# Reading a nanobody interface with UPF0235 protein ENN38_01150

The target is UPF0235 protein ENN38_01150 from Actinomycetota, possibly one domain of it, and the binder is a 126-residue nanobody.

Target sequence: MLDIKEHKSGIVLPIYVQIRSSRAGISEVAKDCLKIRVCSLAKEGKANRETVKILAKLFKVPKSKISILSGETARHKRILIQDVSKDYILMILEKYVFL

Starting design: DVQLVESGGGLVQAGGSLRVSCAASGRTFSKLIMGWFRQAPGKEREFVAAIGAYSGSTYYADSVKGRFTISRDSAKNTVYLQMNSLKPEDTAVYYCAARYTYSSVGFNRPDAIEYWGQGTQVTVSS

Structure prediction before any mutation:
Amino acid sequence: MLDIKEHKSGIVLPIYVQIRSSRAGISEVAKDCLKIRVCSLAKEGKANRETVKILAKLFKVPKSKISILSGETARHKRILIQDVSKDYILMILEKYVFL
Amino acid sequence: DVQLVESGGGLVQAGGSLRVSCAASGRTFSKLIMGWFRQAPGKEREFVAAIGAYSGSTYYADSVKGRFTISRDSAKNTVYLQMNSLKPEDTAVYYCAARYTYSSVGFNRPDAIEYWGQGTQVTVSS
Repeated sequence: MLDIKEHKSGIVLPIYVQIRSSRAGISEVAKDCLKIRVCSLAKEGKANRETVKILAKLFKVPKSKISILSGETARHKRILIQDVSKDYILMILEKYVFL
Repeated sequence: DVQLVESGGGLVQAGGSLRVSCAASGRTFSKLIMGWFRQAPGKEREFVAAIGAYSGSTYYADSVKGRFTISRDSAKNTVYLQMNSLKPEDTAVYYCAARYTYSSVGFNRPDAIEYWGQGTQVTVSS
């Protein structure tokens, strides 16, 4: 099961970011993390902004409710998403295990 | 440690209906994506239907859409497959299948399945 942690203001989502992809989006709902693709190069800041944009669109939350708790310069990141439940996140992601 | 037990298979005439059931034991039912595969003699095991653990969303193979309905009863830890308008080509062993919500491979592939039942025979005569 994807290791989503509850947080006092929302949830913490473990992700892995693959840079320099030809298409942005979700690549896999893995046991340990959500794997996403971004088109941005390995330049600090650009990949993170694209990551937040993708997550905001996926979970239908404002970018302001998404922050990087750890791994800002690493491919493995812990993402805080405010004002959502673990069940809401799992409901959205579950559709990708049928692809 | 998760056991899946199918029941309700049998013989039915073409155009008829049949409901098969799958009871899950040993683990928390609420965390499992559950579904059905079937295997006709001499053929590969193929996906039939699935129901999500969290979303309740249902998914069907094209060959059964509009005729089959999957549902779940969390109180009984049971998944049902209602099969209507049955055809002779629906004749197969029907296998209950389950997995948790993660995978690099979609539920519609047999190699993505973590738990299998023993199967129940459904035979549709003309």

All structures and changes in binding here are computed predictions, not laboratory measurements. Numbering is sequential along each chain, not an antibody scheme.

At the start, the binder's CDR2 loop lies against a target helix bearing L90, M91, E94 and F98, and hydrogen-bonds to E94. CDR3 reaches the same helix and the target's E28–K31 stretch, while CDR1 touches target M1, E94 and F98. Every mutation is in the binder, and each design is built from and compared with the baseline, the best design so far.

## 1. Y54W

Y54 in CDR2 rests on target L90, M91 and E94, and its backbone hydrogen-bonds to E94. How does a larger aromatic ring fare?

Result: The calculation disfavors it. No reliable pose emerges, so contacts cannot explain why.

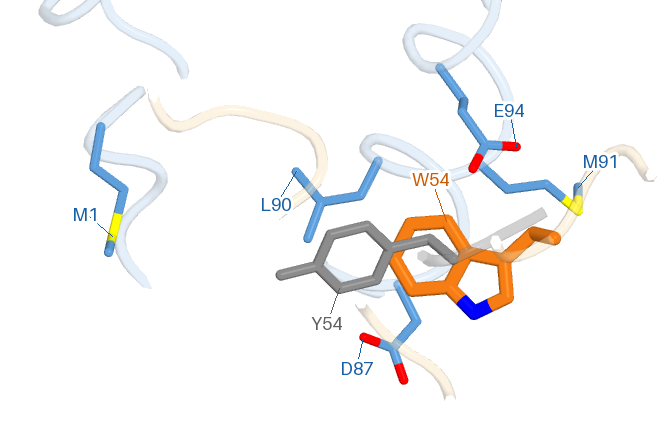
Y54W near target L90, M91 and E94, with the old side chain gray, the new one orange and target residues blue. Here and below, any dashes link polar atoms that lie close in one sampled model; the text goes by what most predictions agree on, which may be fewer bonds.

## 2. Y54W, Y59I, T101L

Y59 in CDR2 lies on target F98, and T101 in CDR3 on target E94. What happens when both become aliphatic alongside Y54W?

Result: This design is favored and becomes the baseline. W54 adds target M1 to the tyrosine's contacts, I59 keeps F98, and L101 reaches V97 as well as E94. Better nonpolar coverage of the helix may help. Since Y54W alone was disfavored, one or both companions appear necessary.

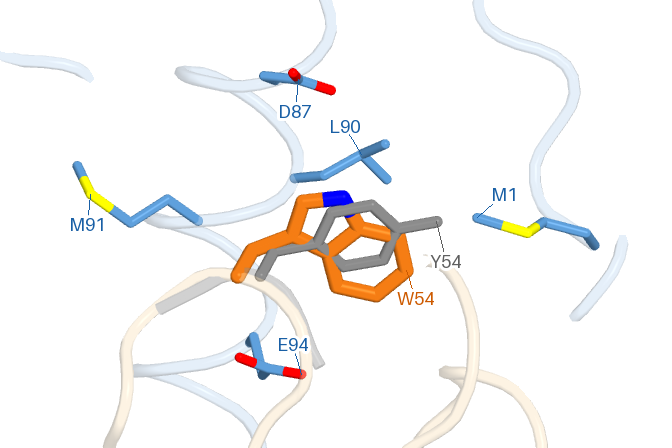
Y54W beside target M1, L90, M91 and E94.

## 3. L101N

L101 sits against target E94 and V97. Can a polar amide of similar size stand in?

Result: The calculation strongly disfavors it, and the pose is uncertain. Asparagine probably replaces leucine's nonpolar contact with V97 poorly.

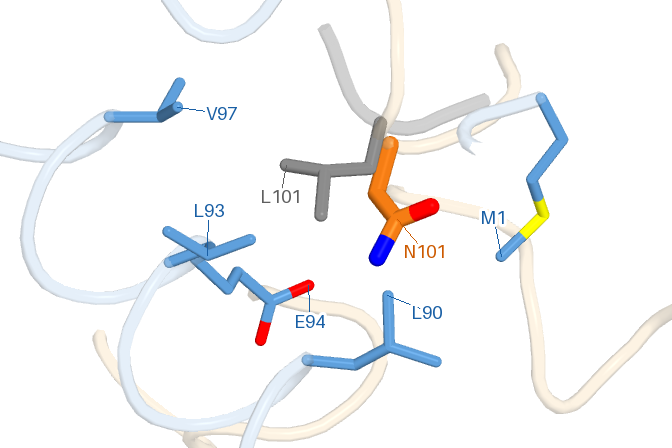
L101N overlaid on the baseline pose, near target E94 and V97.

## 4. S55N, S57G

In CDR2, S55 hydrogen-bonds to target E94 through both backbone and hydroxyl and touches M91 and K95, while S57 meets target F98. What follows from lengthening one and trimming the other?

Result: The pair is strongly disfavored, with no dependable pose. Asparagine may miss serine's bonding geometry, or glycine may loosen the loop.

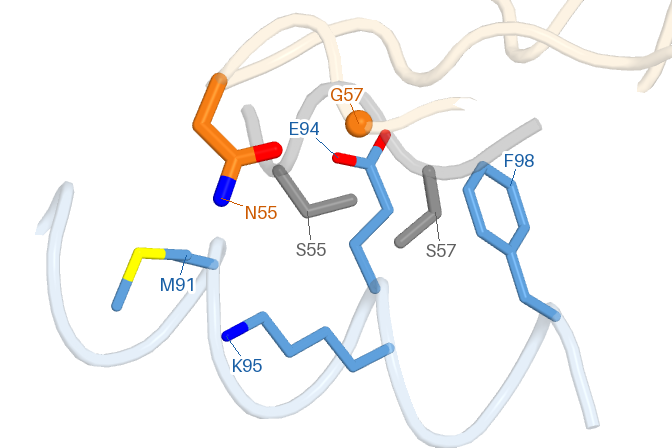
S55N and S57G near target E94, K95 and F98.

## 5. L101E

How does a negative charge do where L101 contacts target E94 and V97?

Result: It is heavily disfavored, and the binder cannot be placed with confidence. Glutamate plausibly both repels E94 and gives up nonpolar packing.

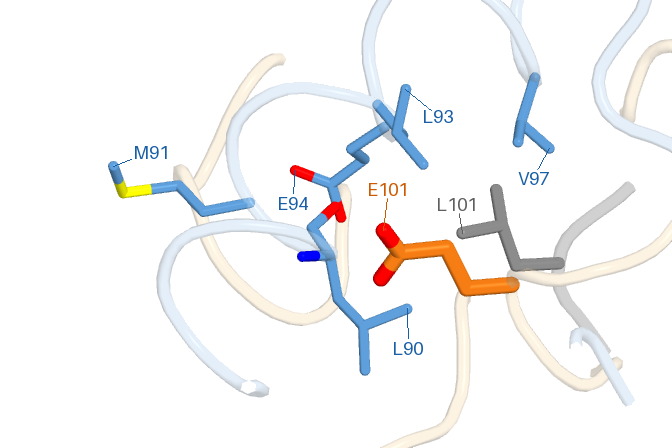
L101E near target E94 and V97.

## 6. G52D, S55E, Y100I

G52 in CDR2 grazes target E94 and F98, S55 bonds to E94, and Y100 in CDR3 brushes target M1. What do two acids and an isoleucine do?

Result: The calculation strongly disfavors them and settles on no clear pose. Crowding acids around E94 is a likely cause, though no mutation is tested separately.

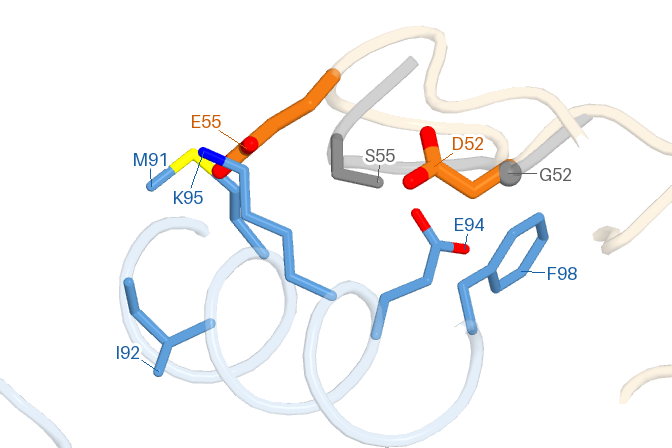
S55E and G52D overlaid on the baseline pose, near target E94 and F98.

## 7. K31D, W54Y, L101P

K31 in CDR1 touches target M1, W54 covers target M1, L90, M91 and E94, and L101 meets target E94 and V97. How do a charge reversal, a smaller ring and a proline combine?

Result: They are disfavored by a wide margin. D31 hardly reaches M1, Y54 loses it, and P101 only skims target V29 and V97. Thinner packing may be responsible, even though binder Y102 picks up M1.

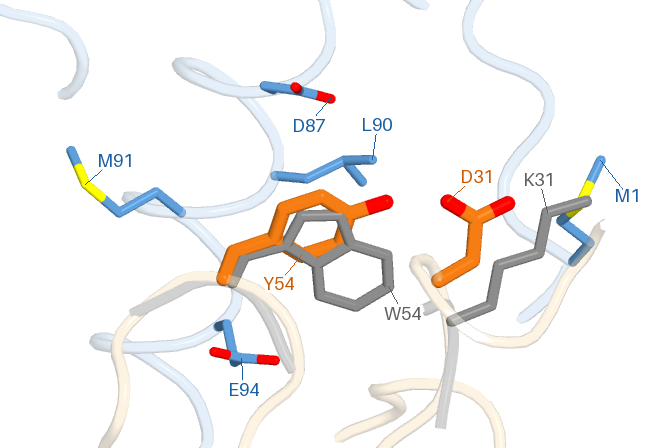
W54Y and K31D near target M1, L90, M91 and E94.

## 8. G52P, S55I, G56T

G52 and G56 lightly touch target E94, flanking the hydrogen bonds S55 makes to it. How does CDR2 take three more constrained residues?

Result: The design is strongly disfavored and lacks a trustworthy pose. Isoleucine has no hydroxyl to offer E94, and replacing both glycines could reshape the loop.

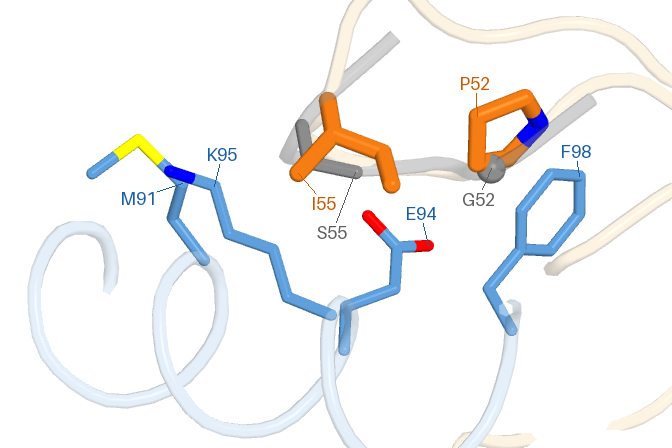
S55I and G52P near target E94, K95 and F98.

## 9. S57L, S103V

S57 contacts target F98. S103 in CDR3 pairs backbones with target V29, bonds to that backbone through its hydroxyl too, and touches V29 and V97. What if both serines become nonpolar?

Result: The calculation disfavors the pair. L57 adds contact with target K95, while V103 keeps the backbone pairing and V97 but loses the hydroxyl bond and packing on V29. Either mutation could be responsible.

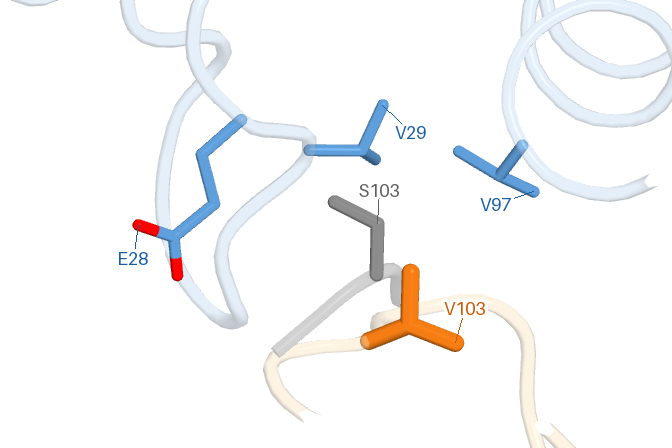
S103V beside target E28, V29 and V97.

## 10. W54L

W54 spans target M1, L90, M91 and E94. Is a smaller hydrophobic side chain enough?

Result: Leucine is strongly disfavored. It keeps L90, M91 and the backbone bond to E94 but no longer packs against M1 or E94, and binder S103 loses its hydroxyl bond and V97 contact. The broad ring seems to matter in this baseline, beyond hydrophobicity alone.

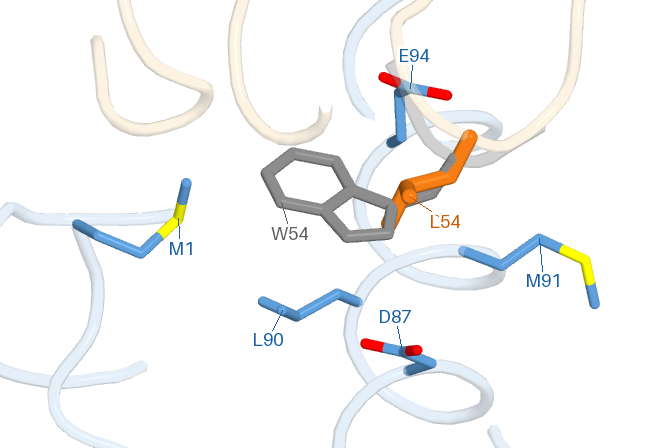
W54L near target M1, L90, M91 and E94.

## 11. S103R

S103 bonds twice to the backbone of target V29 and touches V29 and V97. What does a long, positive side chain change?

Result: The calculation is essentially indifferent, and the baseline stays. R103 retains only the backbone pairing with V29. The serine hydroxyl therefore looks dispensable, and its loss alone is unlikely to explain design 9.

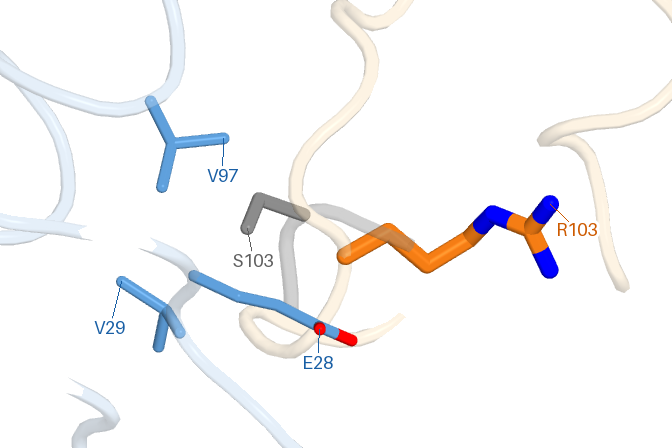
S103R beside target E28, V29 and V97.

## 12. G52Y, S55Y, T58Y

S55 bonds to target E94, while G52 and T58 make only slight contact around target F98. How do three tyrosines in CDR2 fare?

Result: They are heavily disfavored, leaving the pose unresolved. The rings may be too bulky for a loop this close to the helix.

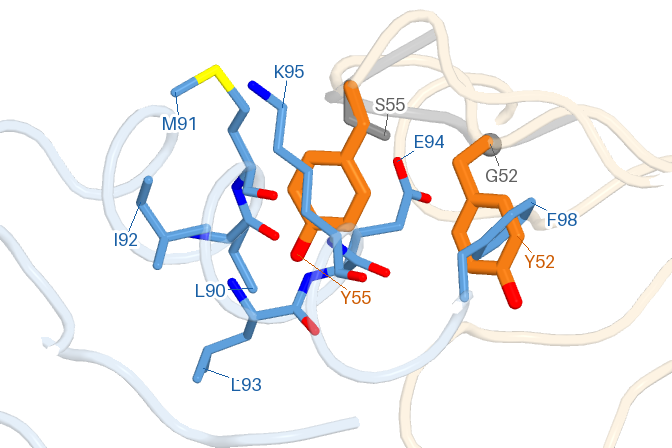
S55Y and G52Y overlaid on the baseline pose, near target E94, K95 and F98.

## 13. W54M, L101N

W54 covers target M1, L90, M91 and E94, and L101 meets target E94 and V97. What comes of pairing a flexible methionine with asparagine?

Result: The calculation strongly disfavors this design and gives no reliable pose. L101N did likewise alone, so methionine's own effect is unknown.

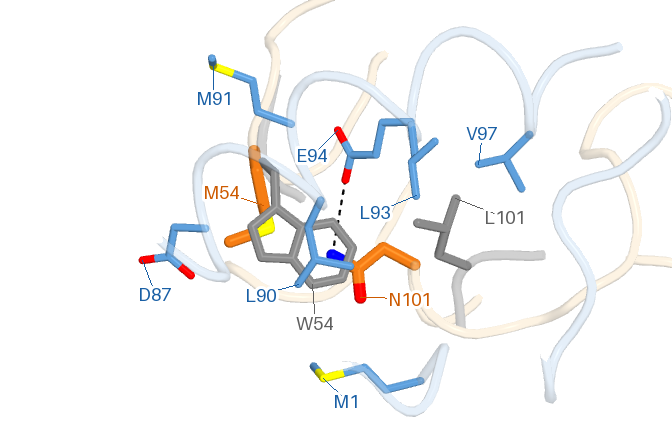
W54M and L101N near target L90, M91, E94 and V97.

## 14. K31T

The binder's K31 lies against target M1. What does a short, uncharged side chain do there?

Result: Threonine is favored, giving a new baseline. T31 scarcely touches M1, but binder Y100 now packs against it, and binder F107 gains contact with target V97 and F98. The benefit may be indirect, with the smaller residue letting CDR3 settle closer.

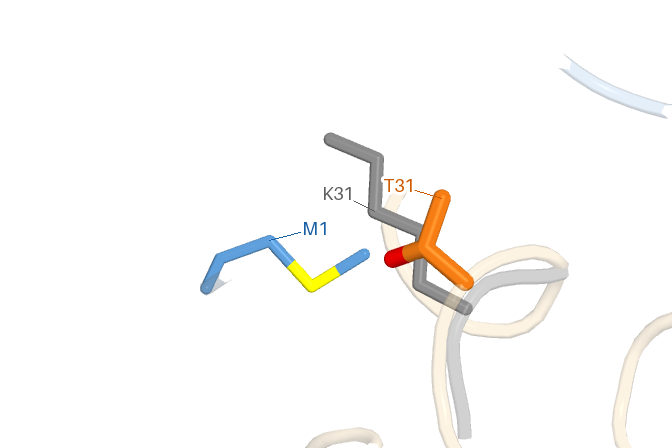
K31T beside target M1.

## 15. W54Y, L101T

W54 now touches target D87 as well as M1, L90, M91 and E94, and L101 still meets target E94 and V97. What if both return to their starting residues?

Result: The reversal is strongly disfavored, with an uncertain pose. I59 remains, so it is apparently not enough without the larger residues at 54 and 101.

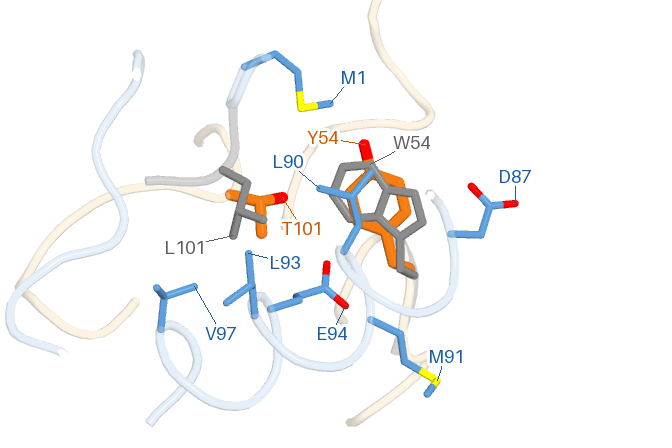
W54Y and L101T near target L90, M91, E94 and V97.

## 16. I33L, G52K, A53N

I33 in CDR1 rests on target F98, G52 grazes target E94 and F98, and the A53 backbone bonds to E94. What happens with a lysine near that glutamate and two neighboring changes?

Result: The calculation strongly disfavors the set, and no convincing pose appears. Lysine could complement E94 in charge, but there may be no room at 52; the other two mutations could also contribute.

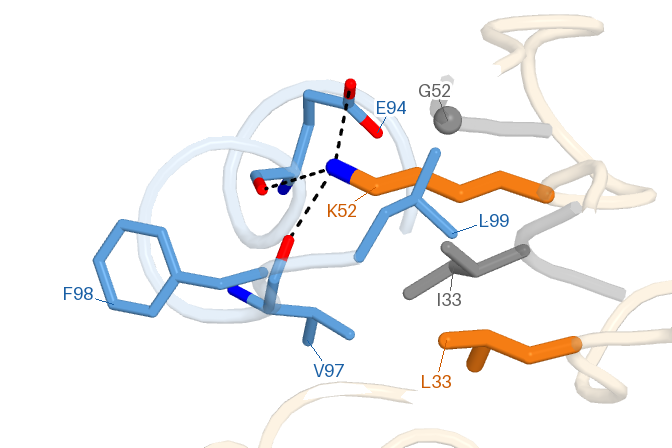
G52K and I33L near target E94, V97 and F98.

## 17. Y102T, A112G

In CDR3, Y102 lies on target A30 and K31, and A112 has no steady target contact. How does shrinking both turn out?

Result: The pair is favored and becomes the baseline. T102 hydrogen-bonds to the backbone of target V29, and binder S104 gains a bond to target E28, although binder S103 loses V97. Polar bonds may suit this strand better than a ring does, but G112 could also help by changing the loop's flexibility.

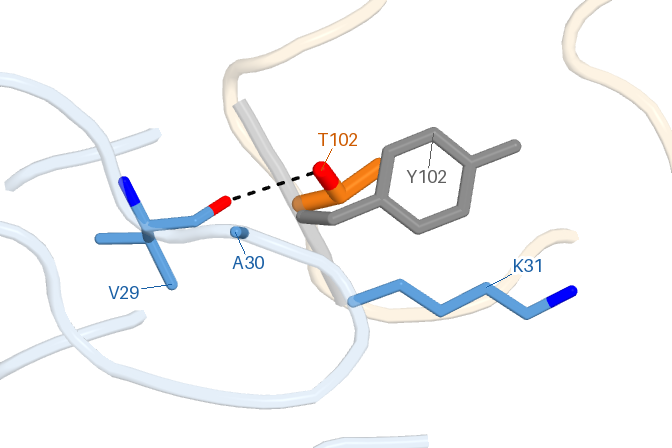
Y102T beside target V29, A30 and K31.

## 18. W54Y, S57I

W54 lies on target D87, L90, M91 and E94, and S57 on target F98. How do tyrosine and isoleucine compare?

Result: They are disfavored by a large margin. Y54 keeps the same partners and I57 adds target K95, while binder T102 trades its V29 bond for contact with target K31. That lost bond may matter, but the contacts do not clearly explain so large a drop.

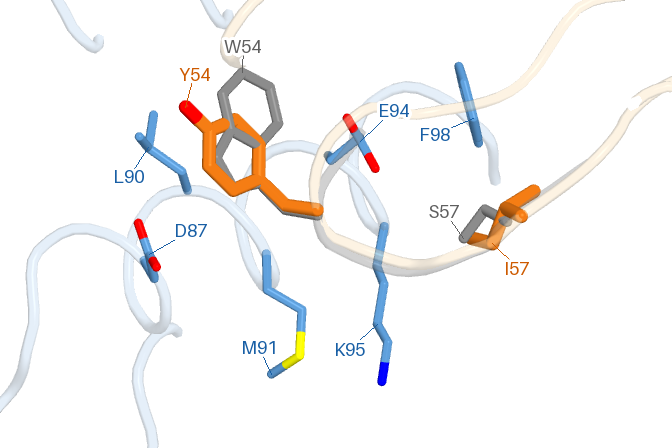
W54Y and S57I near target L90, M91, E94, K95 and F98.

## The final design

Design 17 is the best overall, carrying K31T, Y54W, Y59I, T101L, Y102T and A112G. The calculation strongly favors it over the start and predicts its interface with confidence.

Final sequence: DVQLVESGGGLVQAGGSLRVSCAASGRTFSTLIMGWFRQAPGKEREFVAAIGAWSGSTIYADSVKGRFTISRDSAKNTVYLQMNSLKPEDTAVYYCAARYLTSSVGFNRPDGIEYWGQGTQVTVSS

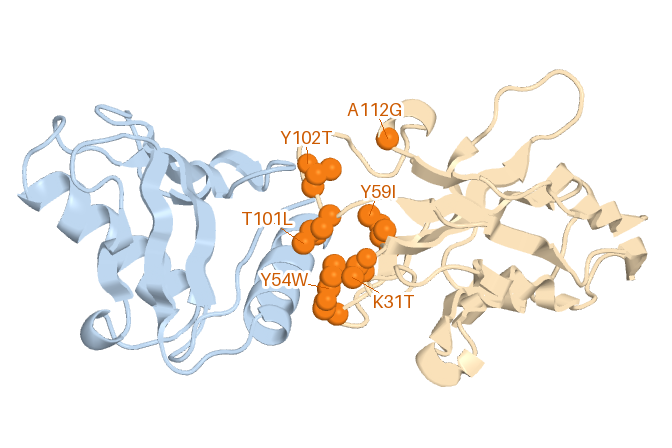
The final complex, with the target pale blue, the binder pale orange and side chains that differ from the start as orange spheres.

## What this target wants

The predictions favor a compact CDR2 around target E94, with backbone hydrogen bonds from binder positions 53 to 55 and a serine hydroxyl at 55. They favor nonpolar cover along the rest of the helix: W54 over target L90 and M91, L101 against target V97, and I33, I59 and F107 around target F98. Tryptophan is favored in this combination, though not when added alone to the starting design.

At the target's E28–V29 strand, the best design uses small hydroxyl residues at binder positions 102 to 104, although 103 also accepts arginine, which keeps the backbone pairing. At binder position 31, threonine is favored over lysine.

The predictions argue against asparagine or glutamate at 101 and leucine at 54. Every design replacing G52, S55 or S57 is also disfavored, though always with other mutations present, so keeping those residues small, and keeping acids away from target E94, is a reasonable inference.